# Reading an antibody interface on YbcJ, one mutation at a time

The target is YbcJ from Desulfofustis, a ribosome-associated protein of the S4-like RNA-binding family; the sequence used here may be one domain of it.

Target sequence: MEPICKHLRPPHFPTDDQMKEHVVEIGGYPIRLGQFLKHASVVSDGAAAKELIRTHRIEVNGVIETRRGRQLQPGDRVCFDTTCYICR

The binder is an antibody Fv, a heavy and a light variable domain.

Starting design, heavy then light: VH: EVQLVESGGGLVQPGGSLRLSCAASGFTLSNSYMHWVRQAPGKGLEWVAYINTGNGYTYYADSVKGRFTISADTSKNTAYLQMNSLRAEDTAVYYCAREVFDPSRGTSAFAYWGQGTLVTVSS VL: DIQMTQSPSSLSASVGDRVTITCRASQSILNFLAWYQQKPGKAPKLLIYSASTLQSGVPSRFSGSRSGTDFTLTISSLQPEDFATYYCQQTLDRAGFTFGQGTKVEIK

Folding the sequences together gives this model.
């Protein structure tokens, strides 16, 4: 007997995730990580930036960063999950 | 079709070592967050470790830190959990799971799980 | 560490009953919450992600909601195949995607 149900397959999350890179133009330095996430539209406000940063979801240059005041420099790579943002 | 198959479980004495494998098919084990989750007999789920296969970053639960090492070999499409200095409290079914992301909501969940492999640590 | 406190630990219910399971996070997790169903001897199965979004293939009698740090899984009319253990999981803090302790739903 077939089937228990063809509806048992889990829904498709994107299975072909690729690391995505975006270059973000910064009007001036220094810029703090929390302000950068807002500037890059990763979050809508500073409270959301604070939560994402303190919960180990943000990497700077491959290393988890938990300080929202981390200063960024040109060339720094900020990643949220599989999406990365390059400071220019 | 995504599948995860764990292997390598068995009986081991305290202080011993085992390496678990999680063979993936239906997707390429690159740019993935892969997790190990364990469940002691009759108990709930306990998160153990993850690896970001895109950059090699790893993180561990405090209960296993320093004793377990998660890794991946993308050429074999397989993740591993090396377990050293095993203790009785490490006895559990070990699952591997793939974290999948919803880009519209920015959230994630474990949409795919293997069937688990049993590790028994006993004298 | 974000702790997830699930309530109740177990419940007994009859087919057709409305079942409600709650999960409280020890701090804000936004909507980064998943619900899983697990039957004996099987791996967990994802039911709901993003607190309230139903996974494809999951019957519409399952629903999730959020009020602050309180999250609820509801089964509107319990079916025989729904007798299982249910777990919530926070998926925000990568220093440990912690699970609630589980809620066993048993036949009355």
């Amino acid at each position: 007997m077939e089937p228990i149900c063809k509806h048992l397959r889990p829904p498709h999350f994107p299975t072909d995730d690729q690391m995505k890179e975006h270059v973000v133009e910064i009007g001036g330095y220094p810029i703090r990580l929390g302000q950068f996430l807002k500037h890059a539209s990763v979050v809508s406000d500073g409270a959301a930036a604070k939560e994402l940063i303190r919960t180990h979801r943000i990497e700077v240059n491959g290393v988890i960063e938990t300080r929202r005041g981390r200063q960024l420099q040109p060339g720094d790579r900020v990643c949220f999950d599989t999406t990365c943002y390059i400071c220019r | 079709e995504v599948q995860l198959v764990e292997s390598g479980g068995g009986l081991v004495q305290p202080g011993g070592s085992l390496r678990l494998s999680c063979a993936a098919s239906g997707f390429t084990l690159s740019n993935s967050y892969m997790h190990w989750v364990r469940q002691a007999p009759g108990k709930g789920l306990e998160w153990v470790a993850y690896i970001n296969t895109g950059n090699g970053y790893t993180y561990y639960a405090d209960s296993v830190k320093g004793r377990f090492t998660i890794s991946a070999d993308t050429s074999k499409n397989t993740a591993y959990l090396q377990m050293n200095s095993l203790r009785a409290e490490d006895t559990a079914v070990y699952y591997c799971a793939r974290e999948v992301f919803d880009p519209s909501r920015g959230t994630s969940a474990f949409a795919y799980w293997g069937q688990g492999t049993l590790v028994t640590v006993s004298s | 560490d974000i702790q997830m406190t699930q309530s109740p630990s177990s419940l007994s219910a009859s087919v057709g009953d409305r079942v409600t399971i709650t999960c409280r996070a020890s701090q804000s997790i936004l909507n980064f919450l998943a619900w899983y169903q697990q039957k004996p001897g099987k791996a967990p199965k994802l039911l709901i992600y993003s607190a309230s979004t139903l996974q494809s293939g999951v019957p519409s009698r399952f629903s999730g909601s959020r009020s602050g740090t309180d999250f609820t899984l509801t089964i509107s009319s319990l079916q025989p195949e729904d007798f299982a253990t249910y777990y919530c999981q926070q998926t925000l803090d990568r220093a440990g995607f912690t699970f609630g302790q589980g809620t066993k739903v048993e036949i009355k």

Residues are numbered sequentially along each chain. Every structure and every effect on binding described here is computed from models, and none has been tested in the lab.

The site mixes charged residues with greasy ones. In the starting model, the heavy chain reaches target Phe13, Pro14, Met19, Glu59, Ile64, Asp81 and Thr82. The light chain covers target Arg54, Thr55, His56 and Arg57, and also touches Phe13 and Asp81. So acids, bases and hydrophobic side chains lie close together, and a mutation can meet a very different neighbor a few positions along. Each design below is compared with the template, the best design so far.

## The third loops of both chains

What happens when heavy Ser108 becomes Lys? This serine sits in the third heavy loop and makes only slight contact with target Arg57.

Result: predicted binding is much weaker, and the template stays. The model finds no reliable placement for the complex, so there are no new contacts to read. A likely reason is charge: lysine brings a second positive group close to target Arg57.

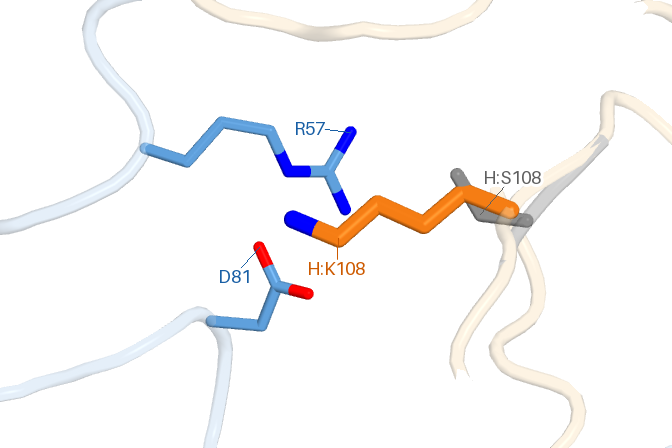
Heavy Ser108 (gray) to Lys (orange), laid onto the template's pose, with target Arg57 and Asp81 in blue. Only one of the repeated predictions is pictured each time, with dashes for its possible hydrogen bonds; the text counts only contacts that most of the models share.

Does light Asp93 need its acid? In the third light loop, it packs against target Thr55 and hydrogen-bonds to His56. This design tests Asp93 to Ser.

Result: predicted binding is about the same, so the template is kept. Ser93 still packs on Thr55 but loses the bond to His56. The pose shifts, and new contacts form elsewhere, including light Leu30 on target Ala48. These may offset what is lost.

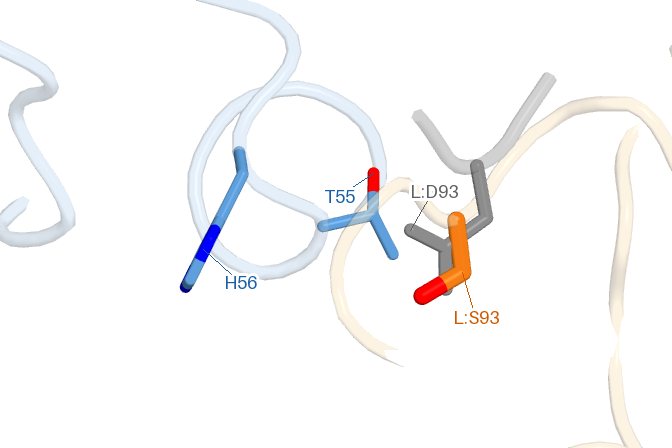
Light Asp93 to Ser, with target Thr55 and His56.

Next door, can light Arg94 shrink to Ser? The arginine packs on target His56 and Arg57, forms a salt bridge with Asp81, and shares a backbone-to-backbone hydrogen bond with Thr55. Its charge also sits near that of Arg57.

Result: predicted binding is much weaker; the mutation is dropped. No dependable pose emerges. Serine is short and uncharged, so it probably cannot replace the packing or the salt bridge.

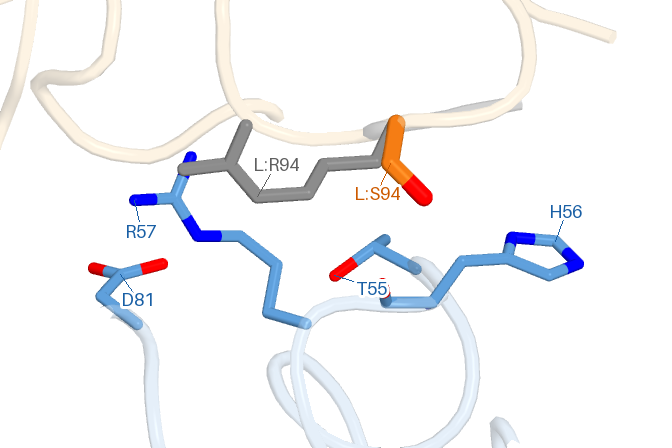
Light Arg94 to Ser, laid onto the template's pose, with target Thr55, His56, Arg57 and Asp81.

## Across the light chain

Would a greasy side chain help at light position 55? Gln55, in the second light loop, only grazes target Phe13. The mutation is Gln55 to Leu.

Result: there is no real change in predicted binding, and the template remains. Leu55 does pack on target Pro11, His12 and Phe13, and nearby light Leu46 and heavy Asp102 also gain contact with Phe13. The contacts alone do not explain why this brings no gain.

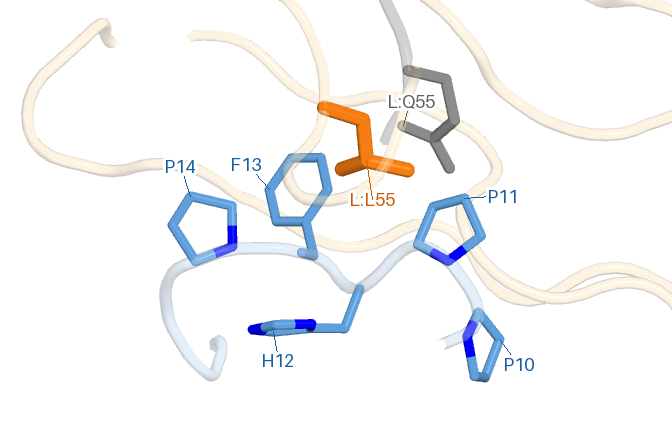
Light Gln55 to Leu, with target Pro10, Pro11, His12, Phe13 and Pro14.

If small and polar is one alternative at light Arg94, what about large and aromatic? Arg94 to Tyr keeps bulk at the spot that touches target Thr55, His56, Arg57 and Asp81.

Result: much weaker predicted binding, with the template unchanged. Again the model does not settle on a trustworthy pose. Tyrosine has size but no positive charge to pair with Asp81, which may be what counts.

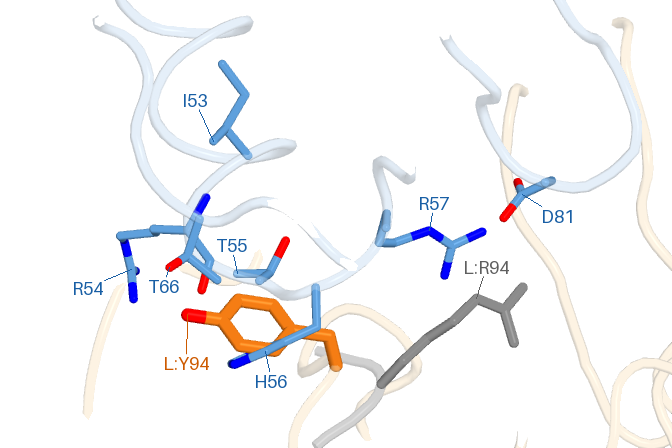
Light Arg94 to Tyr, laid onto the template's pose, with nearby target residues including Thr55, His56, Arg57 and Asp81.

How precisely must light Leu92 fit? Its side chain packs on target Thr55, while its backbone hydrogen-bonds to Arg57. Leu92 to Val is a small trim that stays hydrophobic.

Result: predicted binding is weaker, and the mutation is not carried forward. The variant's pose is too uncertain to interpret. Valine's shorter side chain may fill the space beside Thr55 less well.

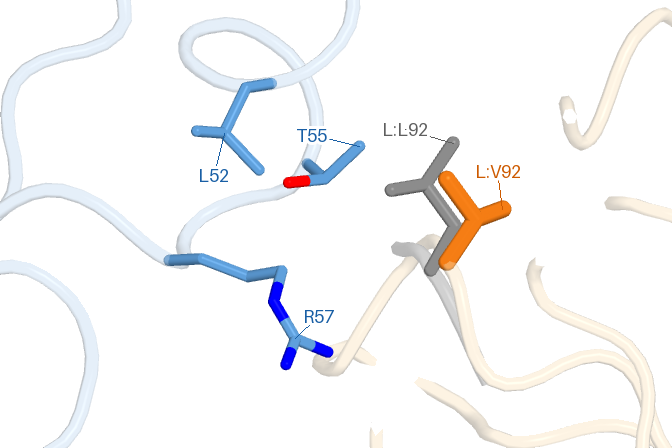
Light Leu92 to Val, with target Leu52, Thr55 and Arg57.

## Beside target Arg57 and Glu51

Can heavy position 108 make more of target Arg57 with a neutral side chain? Ser108, still in the template, barely reaches that arginine. The mutation is Ser108 to Asn.

Result: predicted binding is stronger, and this design becomes the template. Asn108 hydrogen-bonds to target Arg57. The pose also shifts, bringing heavy Asn31 against target Asp17 and Gln18. Asparagine probably suits this spot because it is polar without adding positive charge.

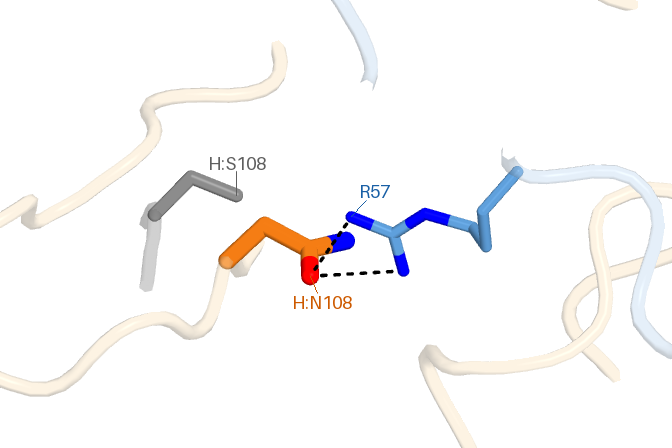
Heavy Ser108 to Asn, with target Arg57.

What does light Leu30 contribute? In the first light loop, it packs against target Glu51. Leu30 to Val removes a little of its length.

Result: predicted binding is much weaker, so the template keeps Leu30. No confident arrangement comes out of the model. Lost reach toward the helix is a plausible cause, though a drop this large is more than one contact readily explains.

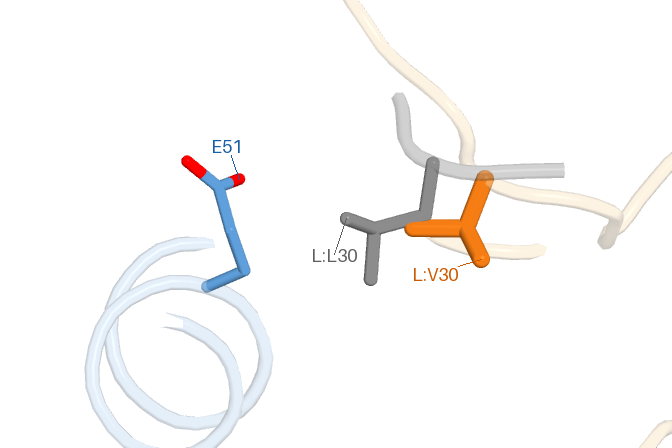
Light Leu30 to Val, with target Glu51.

## The edge near target Glu59 and Ile64

Two mutations come together here: heavy Phe27 to Lys and heavy Tyr57 to Glu. Phe27, in the first heavy loop, has no steady contact with the target. Tyr57, in the second, packs on target Ile64. Can this edge take so much charge?

Result: predicted binding is much weaker, and neither mutation is kept. The pose is unreliable, and the two effects cannot be separated. One possible contributor is repulsion between Glu57 and the nearby target Glu59.

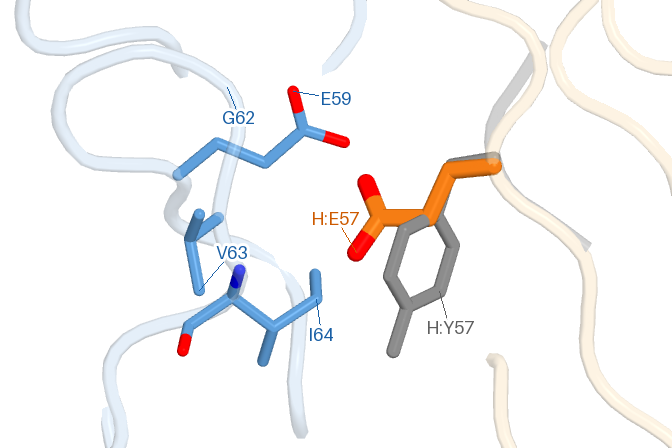
Heavy Tyr57 to Glu, laid onto the template's pose, with target Glu59, Gly62, Val63 and Ile64.

What if position 57 carries the opposite charge? This design pairs heavy Tyr57 to Arg with light Ala95 to Leu. Tyr57 packs on target Ile64; Ala95 packs on His56.

Result: predicted binding is stronger, and both mutations enter the template. Arg57 forms a salt bridge with target Glu59, hydrogen-bonds through its side chain to the backbone of Gly62, and still packs on Ile64. Leu95 stays against His56, and light Phe32 now packs on Leu52. Opposite charges at Glu59 offer a likely reason, but this design cannot divide the credit between the two mutations.

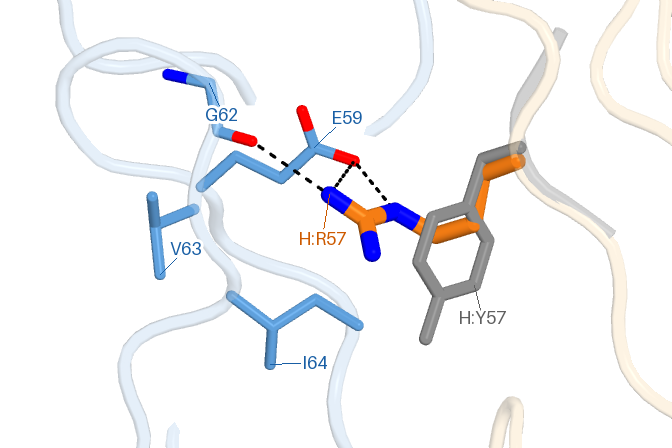
Heavy Tyr57 to Arg, with target Glu59, Gly62, Val63 and Ile64.

## The light-chain face over the helix

Can light Phe97 be cut down to Val? This third-loop residue makes only marginal contact with target Arg57.

Result: predicted binding is much weaker, and the template holds. Val97 has no steady target contact, and the pose shifts. So slight a lost contact does not account for the size of the drop; the bulky ring may matter more for supporting the loop.

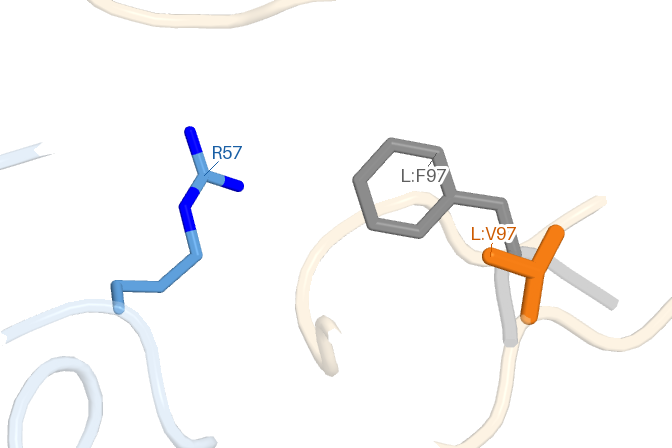
Light Phe97 to Val, with target Arg57.

Is histidine a workable stand-in for light Arg94? The arginine still bonds to target Thr55 through its backbone, packs on His56 and Arg57, and pairs with Asp81. The mutation is Arg94 to His.

Result: much weaker predicted binding; Arg94 remains in the template. The model gives no pose worth reading. Histidine is shorter and usually mostly uncharged near neutral pH, so it may be a poor substitute for arginine's reach and charge.

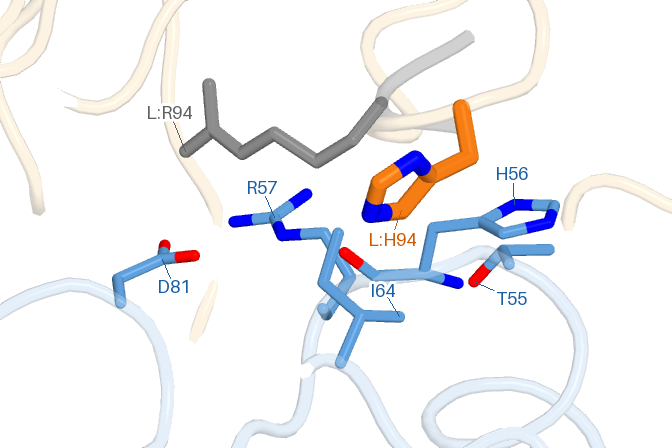
Light Arg94 to His, laid onto the template's pose, with target Thr55, His56, Arg57, Ile64 and Asp81.

Does light Phe32 need to be aromatic? In the current template, this first-loop residue packs on target Leu52. Phe32 to Leu keeps it greasy but makes it smaller.

Result: predicted binding is weaker, and the template is unchanged. Leu32 leaves Leu52 and only skims Arg57. The pose shifts, and heavy Asn108 loses its hydrogen bond to Arg57. The smaller side chain probably covers the helix less well.

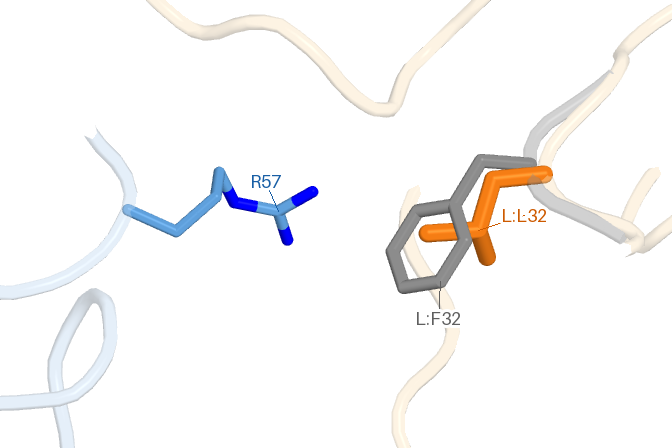
Light Phe32 to Leu, with target Arg57.

How does light position 95 respond to a rigid residue? Leu95 packs on target His56, and this design makes it Pro.

Result: predicted binding is much weaker, and Leu95 stays. Pro95 has no steady contact with the target. Light Asp93 and Arg94 also lose their contacts with His56, and heavy Arg57 no longer packs on Ile64. Proline's rigidity may reshape the loop.

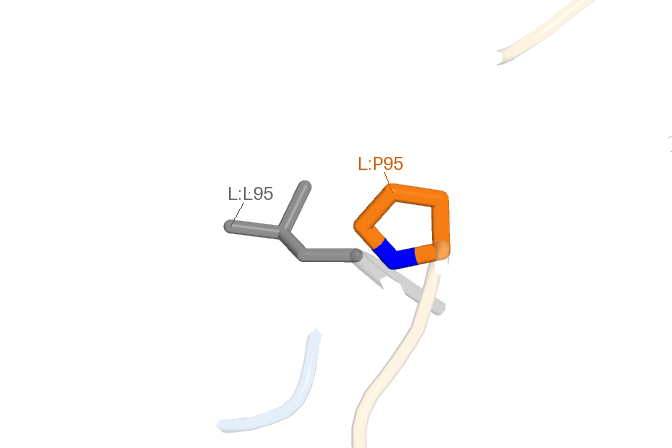
Light Leu95 to Pro, with no target residue close enough to be drawn.

## The first and second heavy loops

Two more mutations arrive together: heavy Tyr33 to Asn and heavy Arg57 to Leu. Tyr33 packs on target Asp81 and Thr82. Arg57 pairs with Glu59, bonds to the backbone of Gly62 and packs on Ile64. Is this trade worthwhile?

Result: predicted binding is weaker, and the template keeps both original residues. Asn33 hydrogen-bonds to Asp81, while Leu57 retains only the packing on Ile64. Losing the charge pair with Glu59 is a likely cost, but the shares of the two mutations remain unknown.

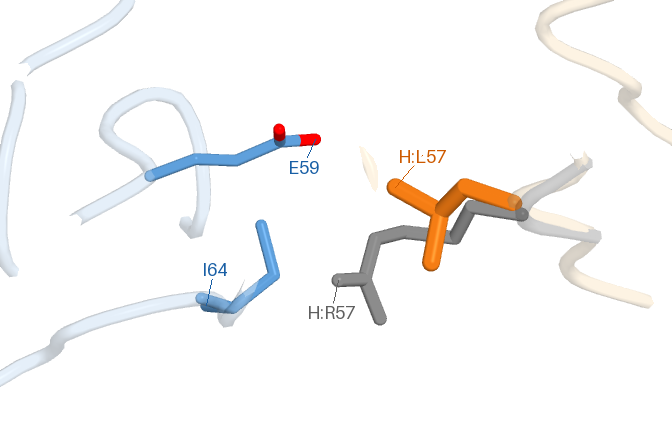
Heavy Arg57 to Leu, with target Glu59 and Ile64.

Could heavy position 33 use a full positive charge instead? Here Tyr33, which packs on target Asp81 and Thr82, changes alone to Lys.

Result: predicted binding is stronger, and Lys33 joins the template. It forms a salt bridge with Asp81. Light Ser28 and Gln55 gain contacts with target Glu51 and Phe13, although hydrogen bonds to Glu59, Arg54 and His56 disappear elsewhere. The attraction to Asp81 may outweigh those losses.

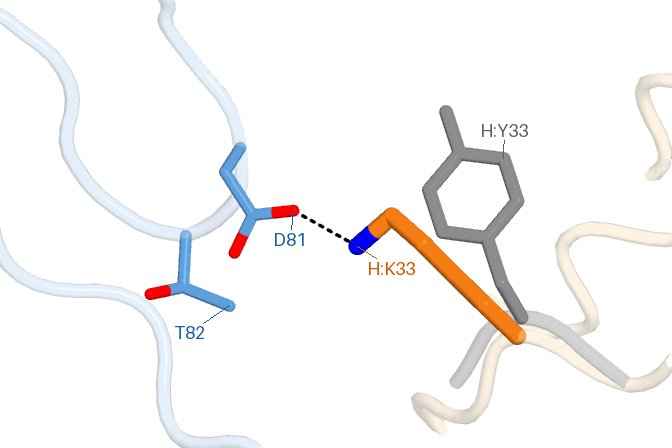
Heavy Tyr33 to Lys, with target Asp81 and Thr82.

Can a shorter side chain hold position 57 if an acid nearby is also trimmed? This design combines heavy Arg57 to Thr with heavy Glu99 to Asp. Arg57 contacts target Glu59, Gly62 and Ile64; Glu99, in the third loop, sits near the like-charged Asp81.

Result: predicted binding is much weaker, and neither mutation is adopted. Thr57 and Asp99 have no steady target contact, and light Arg94 loses its backbone bond to Thr55. Thr57 cannot supply arginine's charge, but the effect of Asp99 is not isolated.

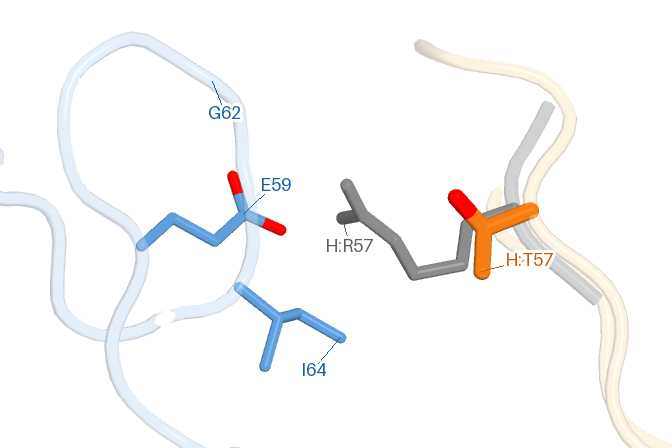
Heavy Arg57 to Thr, with target Glu59, Gly62 and Ile64.

What does position 57 do when it changes alone? The mutation is heavy Arg57 to Ser, putting the same contacts with Glu59, Gly62 and Ile64 at stake.

Result: predicted binding is weaker, and the template stands. Ser57 makes no steady contact. Heavy Asn55 regains a bond to Glu59 and light Arg94 pairs with Asp81, but these apparently do not compensate. Serine is probably too short, and it lacks the charge to pair with Glu59.

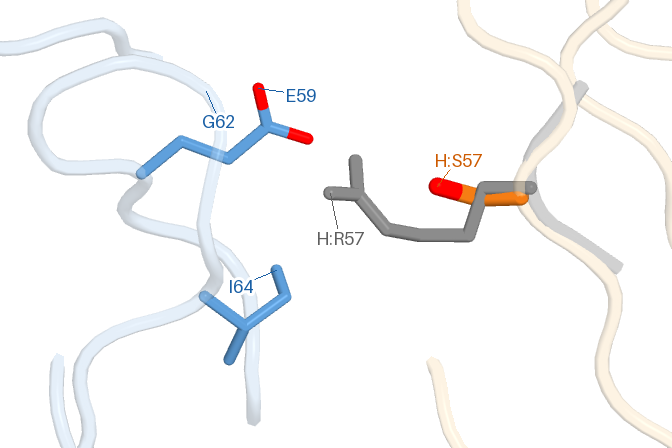
Heavy Arg57 to Ser, with target Glu59, Gly62 and Ile64.

## The final interface

The best design carries heavy Tyr33 to Lys, Tyr57 to Arg and Ser108 to Asn, plus light Ala95 to Leu. Its predicted binding is much stronger than that of the starting design, with moderate confidence in the modeled interface.

Final design, heavy then light: VH: EVQLVESGGGLVQPGGSLRLSCAASGFTLSNSKMHWVRQAPGKGLEWVAYINTGNGRTYYADSVKGRFTISADTSKNTAYLQMNSLRAEDTAVYYCAREVFDPSRGTNAFAYWGQGTLVTVSS VL: DIQMTQSPSSLSASVGDRVTITCRASQSILNFLAWYQQKPGKAPKLLIYSASTLQSGVPSRFSGSRSGTDFTLTISSLQPEDFATYYCQQTLDRLGFTFGQGTKVEIK

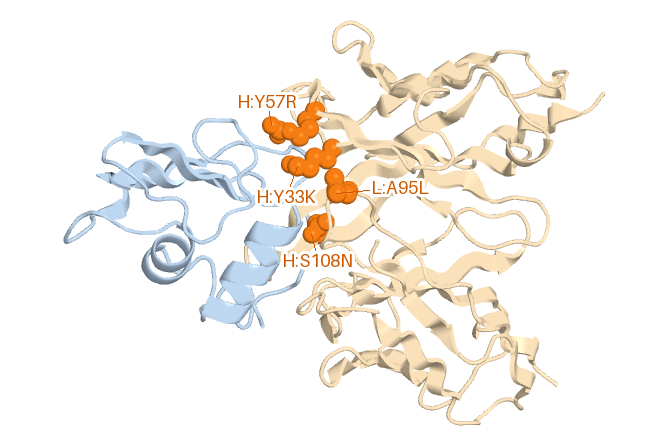
The whole final complex, with the target in pale blue, the binder in pale orange, and the side chains that differ from the start as orange spheres.

## What this target wants from a binder

The predictions favor matching charge on the heavy chain. Position 33 does best with lysine facing target Asp81. Position 57 favors arginine, which reaches Glu59, Gly62 and Ile64; serine alone is weaker there, and the paired designs with leucine or threonine agree without proving it. Glutamate at 57 also looks unwise, though it was tried only alongside another mutation. At position 108, beside target Arg57, a neutral polar asparagine is favored and lysine is best avoided.

On the light chain, the predictions favor keeping Arg94: serine, tyrosine and histidine are all much weaker. They also favor full-sized hydrophobic residues at Leu30, Phe32, Leu92 and Phe97, where each trimmed version loses ground. Leucine at 95 belongs to a successful pair, so its own benefit is unproven, but proline there is a poor choice. Positions 55 and 93 look more tolerant, at least of the single change tried at each.

Around target Phe13, the final model places heavy Val100, Asp102 and Ala111 with light Tyr49 and Gln55. Heavy Arg98 also pairs with target Asp17. Apart from Gln55, these residues were never varied, so their importance remains an open question.